# Tuning an antibody Fv against a Bacillota XRE family regulator

The surface this antibody covers is a largely polar stretch of helices and connecting loops, rich in glutamine and acidic side chains, with a hydrophobic patch formed by phenylalanines. It belongs to a DNA-binding XRE family transcriptional regulator from Bacillota.

Target sequence: MVRNLKPQEVFAQRLKELREENQLTQEQLADQISTSKQVISRYEKNQREPGINIVAKIADFFQVSIDYLAGKINHK

Starting Fv: VH: EVQLVESGAEVKKPGSSVKVSCKASGYTFTDYAMHWVRQAPGQGLEWMGGIVIKYDRTYYAQKFQGRVTITADESTSTAYMELSSLRSEDTAVYYCARSLLQDIHAMAVWGQGTTVTVSS VL: QSALTQPASVSGSLGQSVTISCTGTSSDVKNLNLVSWYQQHPGKAPNLMIYEKKRASGVSNRFSGSKSGNTASLTISGLQAEDEADYYCSSLLNVNNIVFGGGTKLTVL

Predicted complex (target, then binder):
């Protein structure tokens, strides 16, 4: 349960889940949002906070809401 | 050998439904995505949707949302695509296509195609 | 009309090279990503040739893929008669939207 986590912590967990559910590599996702594999890795490890433009791109690519990625809701 | 074998050709009336099966063999069925792609006579390829079988996660092209249902049966290694409310413009060859393991977008193995003809 | 534009036809002589383009036409066009190329002979299922810049298993090294911005390209060198076919690009724009180009008929002269 991620309801008590900070938005950055929820984002890290949900980004990894979405990427794996869609059978994408970190490099493929990085290319999609014009960043590096290392940056995606840091997001997924909760070692870097994403900017809002990046969160919006990820939401659009995975067809989920920003609210889902930030932990404000639990359903896609 | 990796194979996808689709069900036989179908002739349907407008307003009915068709369910095409795709039997997979030669690989671990649950590790891959299965896509459905159709091709009307003399036309290009059109993606309808797909399923990531391990997660039972389905994806549908907006054009077909509400008319198409994609499922998989792990016990028989068979994927299904059902298209409802058929019209004459649904006349096409329907392909199942398996992804590569880590490249969901890359459709590496294709069924032989199922011809569905919708006529009155 | 597709979100991906391909020329309707291209031609080349035996032994020469041809390039088939695939250009995005939507807001996703800044970087066309997760591109695949398919060859289809008449009456047959499509066959995966290239995914991103990699050749599919068993595909001749005469086939190569490249990308610059919103345009992906398939290059076929050393044209042979069996290369005469329809060629489609595809791109995964988002998880609910895989699109194919309209297809390019390659004629080998």

All structures and effects described here come from computation, and none was measured in an experiment. Residues are numbered sequentially along each chain, not by an antibody numbering scheme.

In the starting model, the heavy chain gathers around target Glu20 through Gln23 and reaches Gln28 with CDR-H3. The light chain covers target Gln28, Asp31, Gln32 and Ser34, and lays CDR-L3 across Phe61, Phe62 and Gln63. Each step mutates the running best and is compared with it.

## 1. Light-chain N94D

Light-chain N94D lowers the predicted affinity. Asn94 sits in CDR-L3, against target Phe61 and Gln63. Aspartate has nearly the same shape, but it adds a negative charge and gives up the amide's hydrogen-bond donor. That may suit a site near an aromatic ring and target Asp60 poorly, although the variant has no reliable pose in which to check. The starting design remains the running best.

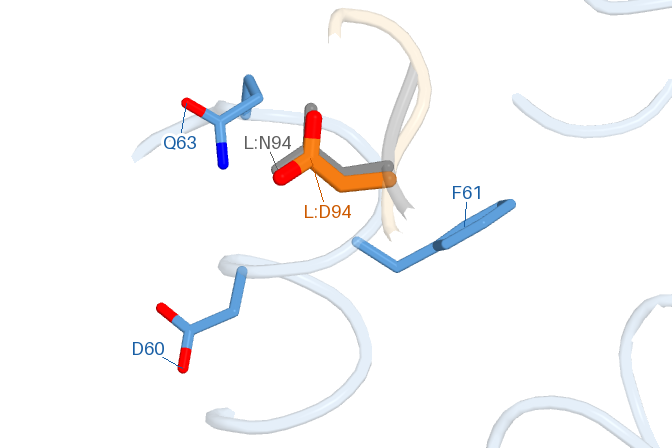
Light-chain N94D is shown with the old side chain in gray, the new one in orange, and target Asp60, Phe61 and Gln63 in blue. In every panel, a dashed line is a polar contact in that particular model; the text follows the consensus of the predictions, so the two can differ.

## 2. Heavy-chain I104P + light-chain N94Y

The combination of heavy-chain I104P + light-chain N94Y is inferior by the score. Beforehand, Ile104 of CDR-H3 rests on target Asn22, and light-chain Asn94 on target Phe61 and Gln63. Afterward, the model cannot place the antibody with confidence. Proline restricts the backbone and tyrosine needs much more room than asparagine, so either could be responsible. Neither is kept.

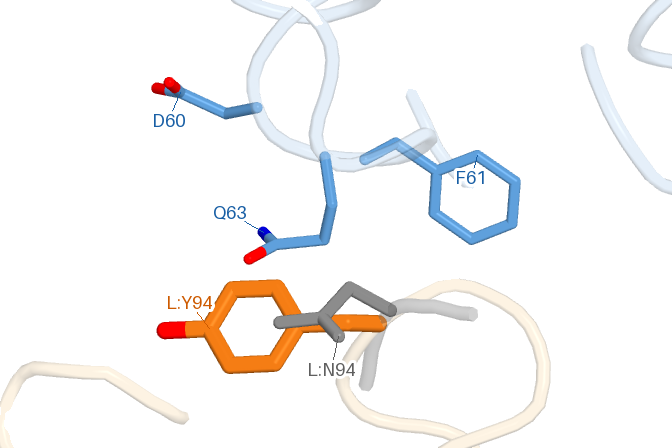
Light-chain N94Y is shown beside target Asp60, Phe61 and Gln63.

## 3. Heavy-chain R57Y + Q102S

With heavy-chain R57Y + Q102S, the Fv is less likely to bind, by the model. Both original residues make only light contact: Arg57 in CDR-H2 grazes target Lys76, and Gln102 in CDR-H3 brushes target Gln23, Leu24, Thr25 and Gln28. The variant's pose is uncertain. Losing a positive charge near an acidic surface could matter, as could shortening a polar side chain, but the two cannot be separated here. Both mutations are dropped.

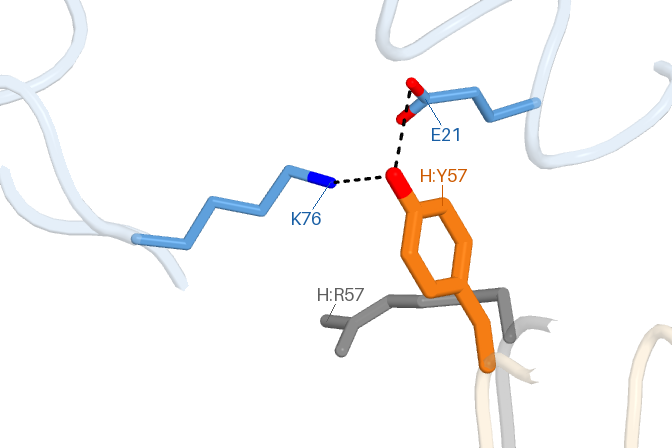
Heavy-chain R57Y appears with target Glu21 and Lys76.

## 4. Heavy-chain D103G

Predicted affinity is far higher with heavy-chain D103G. Asp103 in CDR-H3 uses its side chain to hydrogen-bond to target Gln28, whereas Gly103 forms a backbone-to-backbone hydrogen bond with target Gln23. Other residues gain contacts too. Heavy-chain Gln102 makes a backbone hydrogen bond to target Gln28, heavy-chain Ile104 meets target Leu24, and light-chain Leu92 makes a backbone hydrogen bond to target Gln32.

A plausible reading is that removing a negative charge near an acidic surface, together with glycine's flexibility, lets the loop settle more snugly. D103G is carried forward in the new running best.

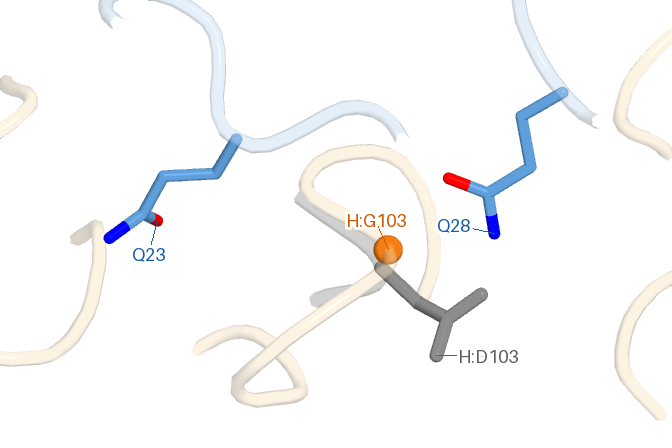
Heavy-chain D103G is drawn with target Gln23 and Gln28.

## 5. Heavy-chain S99T

Heavy-chain S99T is inferior to the running best by the score. Ser99, at the base of CDR-H3, only skims target Gln23, and threonine does the same. The contacts do not explain the loss, though the extra methyl group might disturb the loop's own packing. Serine stays.

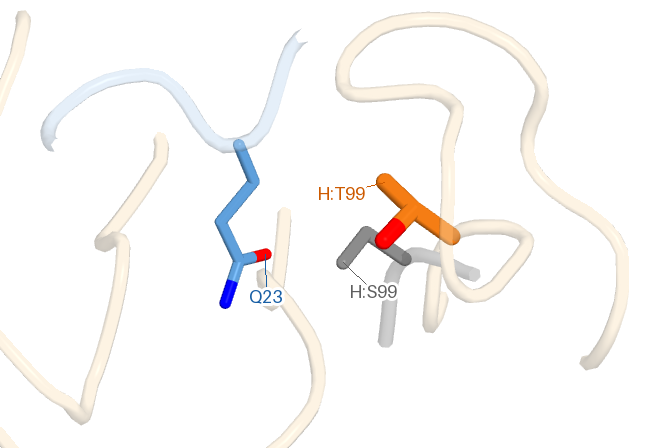
Heavy-chain S99T is shown near target Gln23.

## 6. Light-chain N94F

Light-chain N94F makes the Fv far less likely to bind, by the model. Asn94 lies against target Phe61 and Gln63, where another aromatic ring could in principle stack, yet no dependable pose emerges with phenylalanine. The position may need a compact polar amide more than it needs hydrophobic area. The mutation is discarded.

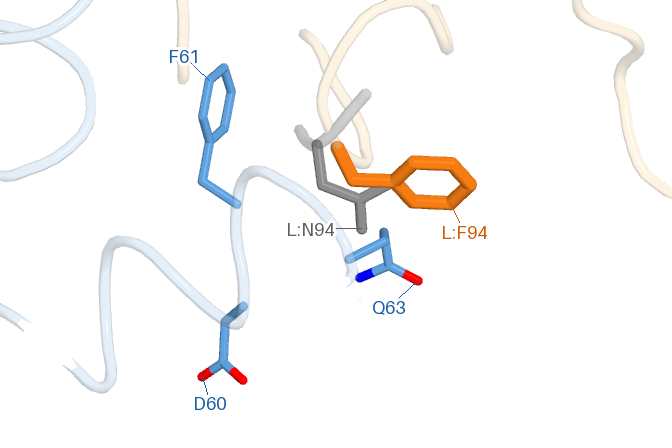
Light-chain N94F appears alongside target Asp60, Phe61 and Gln63.

## 7. Heavy-chain I53L + light-chain K30R

Together, heavy-chain I53L + light-chain K30R give a higher predicted affinity. Neither position, in CDR-H2 and CDR-L1 respectively, holds a consistent contact with the target before or after. Elsewhere, heavy-chain Tyr55 gains contact with target Gln23, while heavy-chain Ile104 loses target Leu24.

Both mutations are conservative, keeping a hydrophobic side chain and a positive charge. Their effect is probably indirect, perhaps through loop shape, and neither can be credited alone. Both join D103G in the running best.

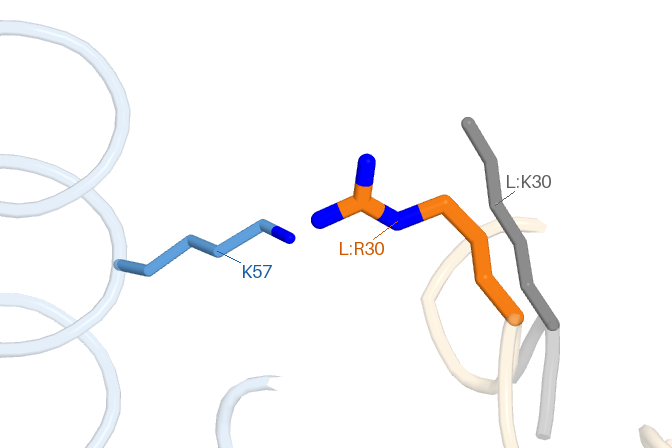
Light-chain K30R is shown with target Lys57.

## 8. Heavy-chain G103Q + light-chain N96Y

By the score, heavy-chain G103Q + light-chain N96Y is far inferior. In the running best, heavy-chain Gly103 bonds to the backbone of target Gln23, and Asn96 of CDR-L3 just reaches target Gln63. Both replacements add bulk, and the complex is no longer confidently modelled, so the cause stays unresolved. The pair is not kept.

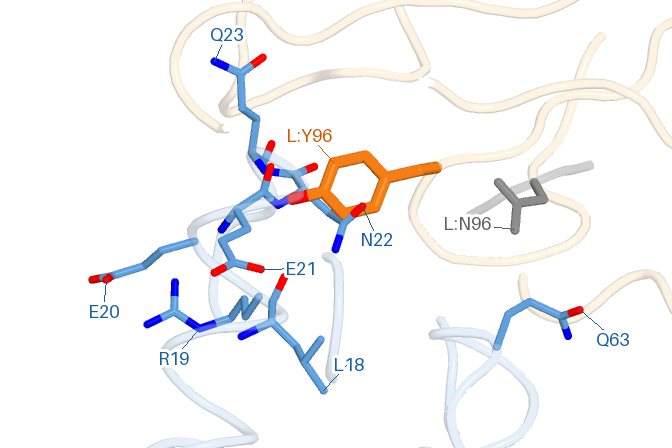
Light-chain N96Y, with the variant laid onto the earlier design's pose, is shown with target Leu18 through Gln23 and Gln63.

## 9. Light-chain N94V

Light-chain N94V gives a much lower predicted affinity. Valine retains the contacts with target Phe61 and Gln63 and adds Asp60. Heavy-chain Ile104 regains target Leu24 and light-chain Leu34 picks up target Gln32, while heavy-chain Tyr55 loses target Gln23.

Added contacts need not be favorable ones. Valine puts a nonpolar group beside a carboxylate, and its branched shape may suit the CDR-L3 turn less well than asparagine does. Asn94 stays in the light chain.

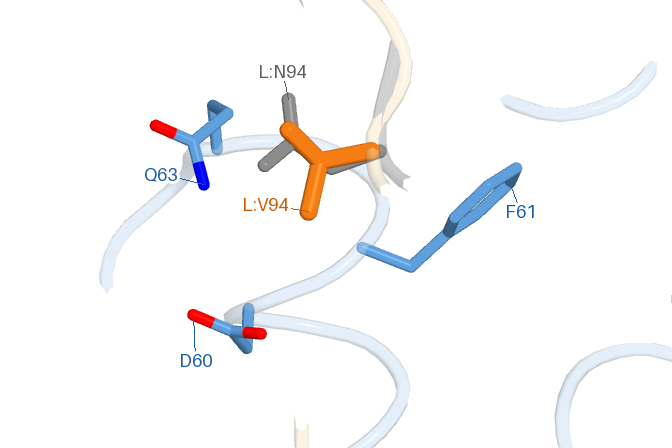
Light-chain N94V is drawn beside target Asp60, Phe61 and Gln63.

## 10. Heavy-chain S99D + light-chain N94D

The model finds binding far less likely with heavy-chain S99D + light-chain N94D. The original serine is at the fringe of target Gln23, and the asparagine lies on target Phe61 and Gln63. Neither aspartate can be placed reliably. N94D is already unfavorable alone in step 1, and a further negative charge plausibly adds repulsion from this acidic surface, although the backgrounds differ. The running best is unchanged.

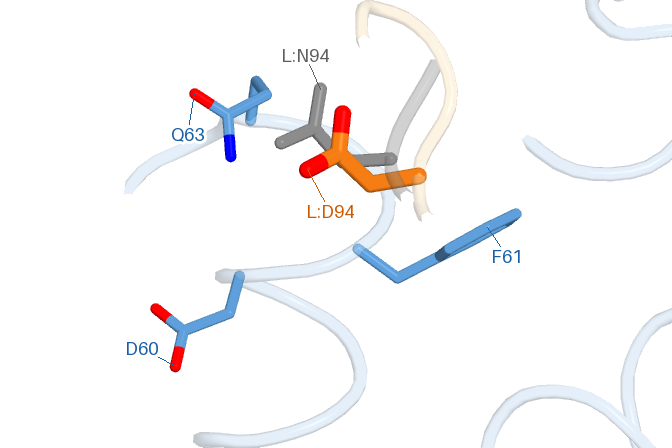
Light-chain N94D is seen with target Asp60, Phe61 and Gln63.

## 11. Heavy-chain A33V + G103Q

Heavy-chain A33V + G103Q has a lower predicted affinity than the running best. Position 33 in CDR-H1 makes only glancing contact with target Gln23, as either alanine or valine. Heavy-chain Gln103 trades the backbone bond with target Gln23 for a side-chain bond to Gln28, much like the original aspartate. Heavy-chain Gln102 gains a backbone hydrogen bond to target Gln23, but heavy-chain Arg57 loses the salt bridge it makes with target Glu21 in the running best.

The rearranged loop and lost salt bridge could account for the decline, but A33V may also contribute. Neither mutation goes forward.

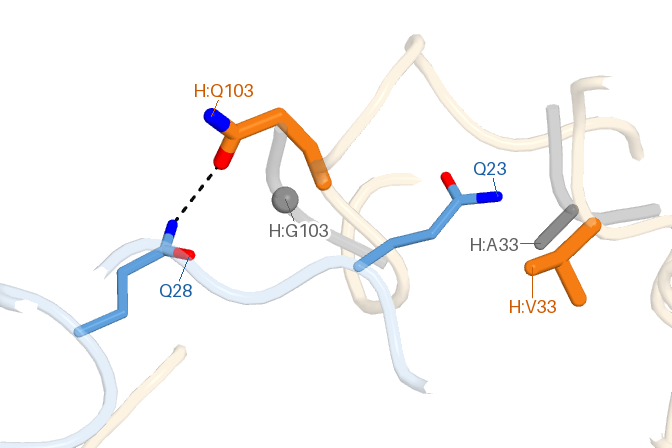
Heavy-chain A33V + G103Q is shown with target Gln23 and Gln28.

## 12. Heavy-chain G103Y

Heavy-chain G103Y leaves predicted affinity about the same. Tyrosine gives up the backbone bond to target Gln23 and instead leans on Gln28. Light-chain Leu34 gains target Phe61, while heavy-chain Tyr55 loses target Gln23.

Glycine is therefore not essential, and the position has room for a large side chain. The new packing apparently makes up for the lost bond. With no gain, the running best keeps glycine.

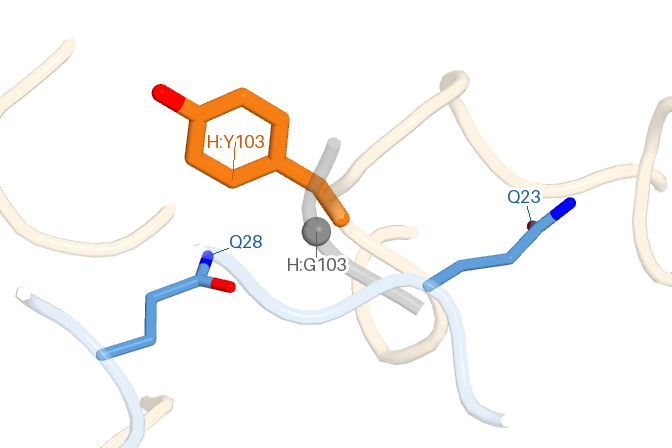
Heavy-chain G103Y appears next to target Gln23 and Gln28.

## 13. Light-chain N33R + V95Q

Light-chain N33R + V95Q is far inferior by the score. Asn33 in CDR-L1 sits against target Asp31 and Gln32 and hydrogen-bonds to the latter's backbone. Val95 in CDR-L3 nestles among target Asn22, Phe61, Phe62 and Gln63, pairing its backbone with that of Phe61.

The variant yields no trustworthy pose. A longer, polar glutamine probably fits the aromatic patch poorly, and arginine may be too long to reproduce the asparagine's bond. Either could explain the loss, and both are dropped.

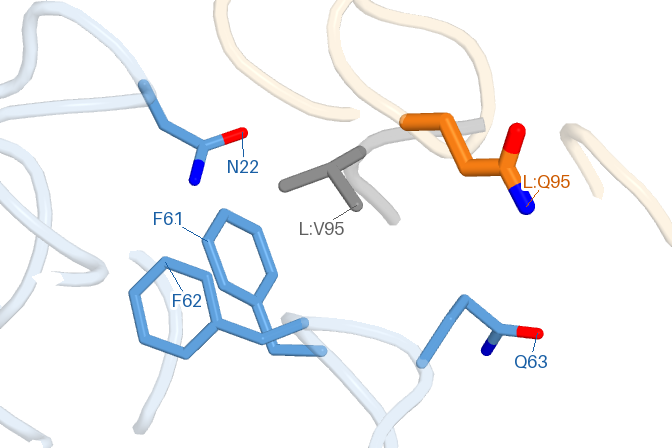
Light-chain V95Q is shown among target Asn22, Phe61, Phe62 and Gln63.

## 14. Heavy-chain Y55V + light-chain L92I

With heavy-chain Y55V + light-chain L92I, the Fv is about as likely to bind, by the model. Tyr55 in CDR-H2 spans target Glu20, Glu21 and Gln23, whereas valine reaches only Glu21. In CDR-L3, Ile92 keeps leucine's contact with target Phe61 and adds a backbone hydrogen bond to target Gln32. Heavy-chain Ile104 also recovers target Leu24. Gains may offset losses, or both mutations may be nearly neutral. The running best stands.

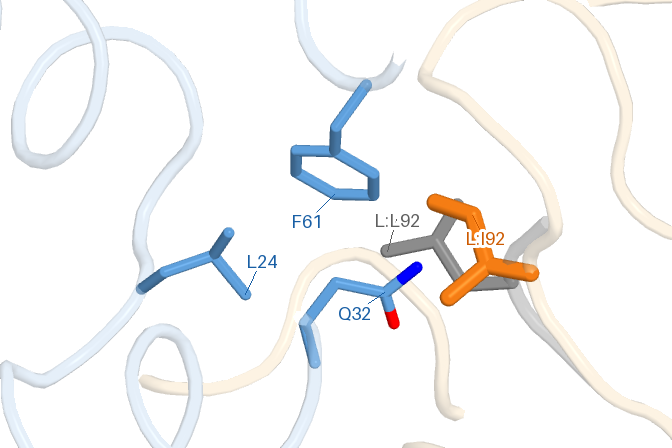
Light-chain L92I is drawn with target Leu24, Gln32 and Phe61.

## 15. Heavy-chain L101T

Predicted affinity is far lower after heavy-chain L101T. Both leucine and threonine make only marginal contact with target Gln23, and heavy-chain Tyr55 loses its contact with that residue. The same loss is tolerated in step 12, so the contacts do not explain so large a drop. Leucine may support the shape of CDR-H3 in a way that a smaller, polar residue cannot, and it is retained.

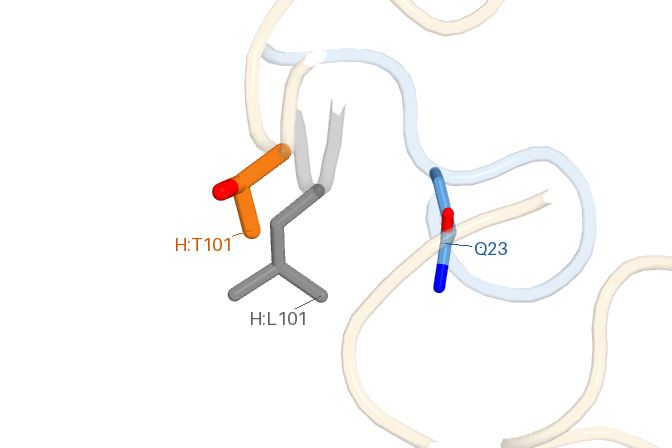
Heavy-chain L101T is shown beside target Gln23.

## 16. Heavy-chain Q102S + H105S

Heavy-chain Q102S + H105S leaves the Fv much less likely to bind, by the model. In CDR-H3, Gln102 lies against target Thr25 and makes a backbone hydrogen bond to Gln28, while serine merely grazes target Gln23. Heavy-chain His105 has a faint contact with target Gln28 that serine does not maintain.

Heavy-chain Tyr55 gains a hydrogen bond to the backbone of target Glu20, but light-chain Glu52 ends up near the like-charged target Asp31. Lost packing and added repulsion are plausible causes. Q102S also features in the loss at step 3, but is never tested alone. Neither mutation is kept.

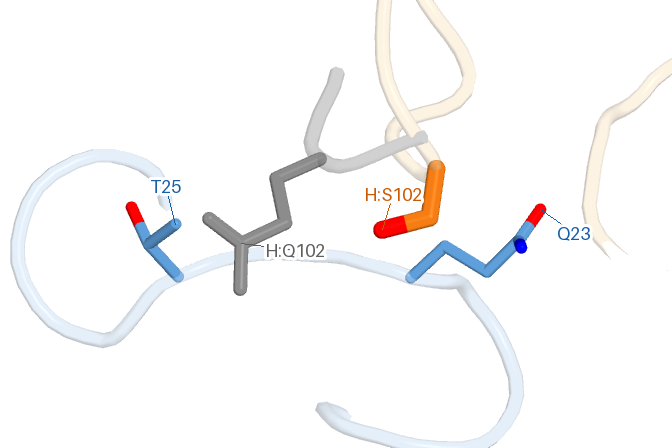
Heavy-chain Q102S appears with target Gln23 and Thr25.

## The resulting design

The overall best is the design from step 7, carrying heavy-chain I53L + D103G and light-chain K30R. Its predicted affinity is far higher than that of the start, and its interface is modelled with confidence.

Final Fv: VH: EVQLVESGAEVKKPGSSVKVSCKASGYTFTDYAMHWVRQAPGQGLEWMGGIVLKYDRTYYAQKFQGRVTITADESTSTAYMELSSLRSEDTAVYYCARSLLQGIHAMAVWGQGTTVTVSS VL: QSALTQPASVSGSLGQSVTISCTGTSSDVRNLNLVSWYQQHPGKAPNLMIYEKKRASGVSNRFSGSKSGNTASLTISGLQAEDEADYYCSSLLNVNNIVFGGGTKLTVL

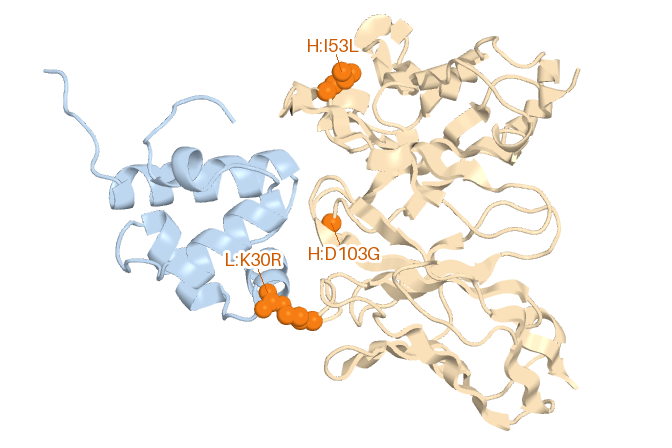
The whole final complex is shown with the target in pale blue, the binder in pale orange, and the side chains that differ from the start as orange spheres.

## What this target wants from a binder

On the heavy chain, the predictions favor a CDR-H3 that fits closely along target Asn22 through Gln28. Position 103 does best as glycine, bonding to the target backbone, or as tyrosine, resting on target Gln28. Around it they favor a small Ser99, a hydrophobic Leu101 and, less certainly, Gln102 and Ile104. CDR-H2 adds a positive Arg57 opposite target Glu21 and a hydrogen-bonding Tyr59 at target Asn22.

On the light chain, the predictions favor aliphatic side chains at the target's Phe61 patch, with valine at 95 and leucine or isoleucine at 92. Light-chain position 94 prefers asparagine to every replacement tried. Light-chain Asn31, Asn33 and Glu52 supply hydrogen bonds to target Ser34, Gln32 and Gln28, respectively.

The predictions disfavor aspartate at heavy-chain 103, and acidic, aromatic or branched replacements at light-chain 94. They also argue against treating CDR-H3 residues with little target contact as free to change, since threonine at either heavy-chain 99 or 101 lowers predicted affinity.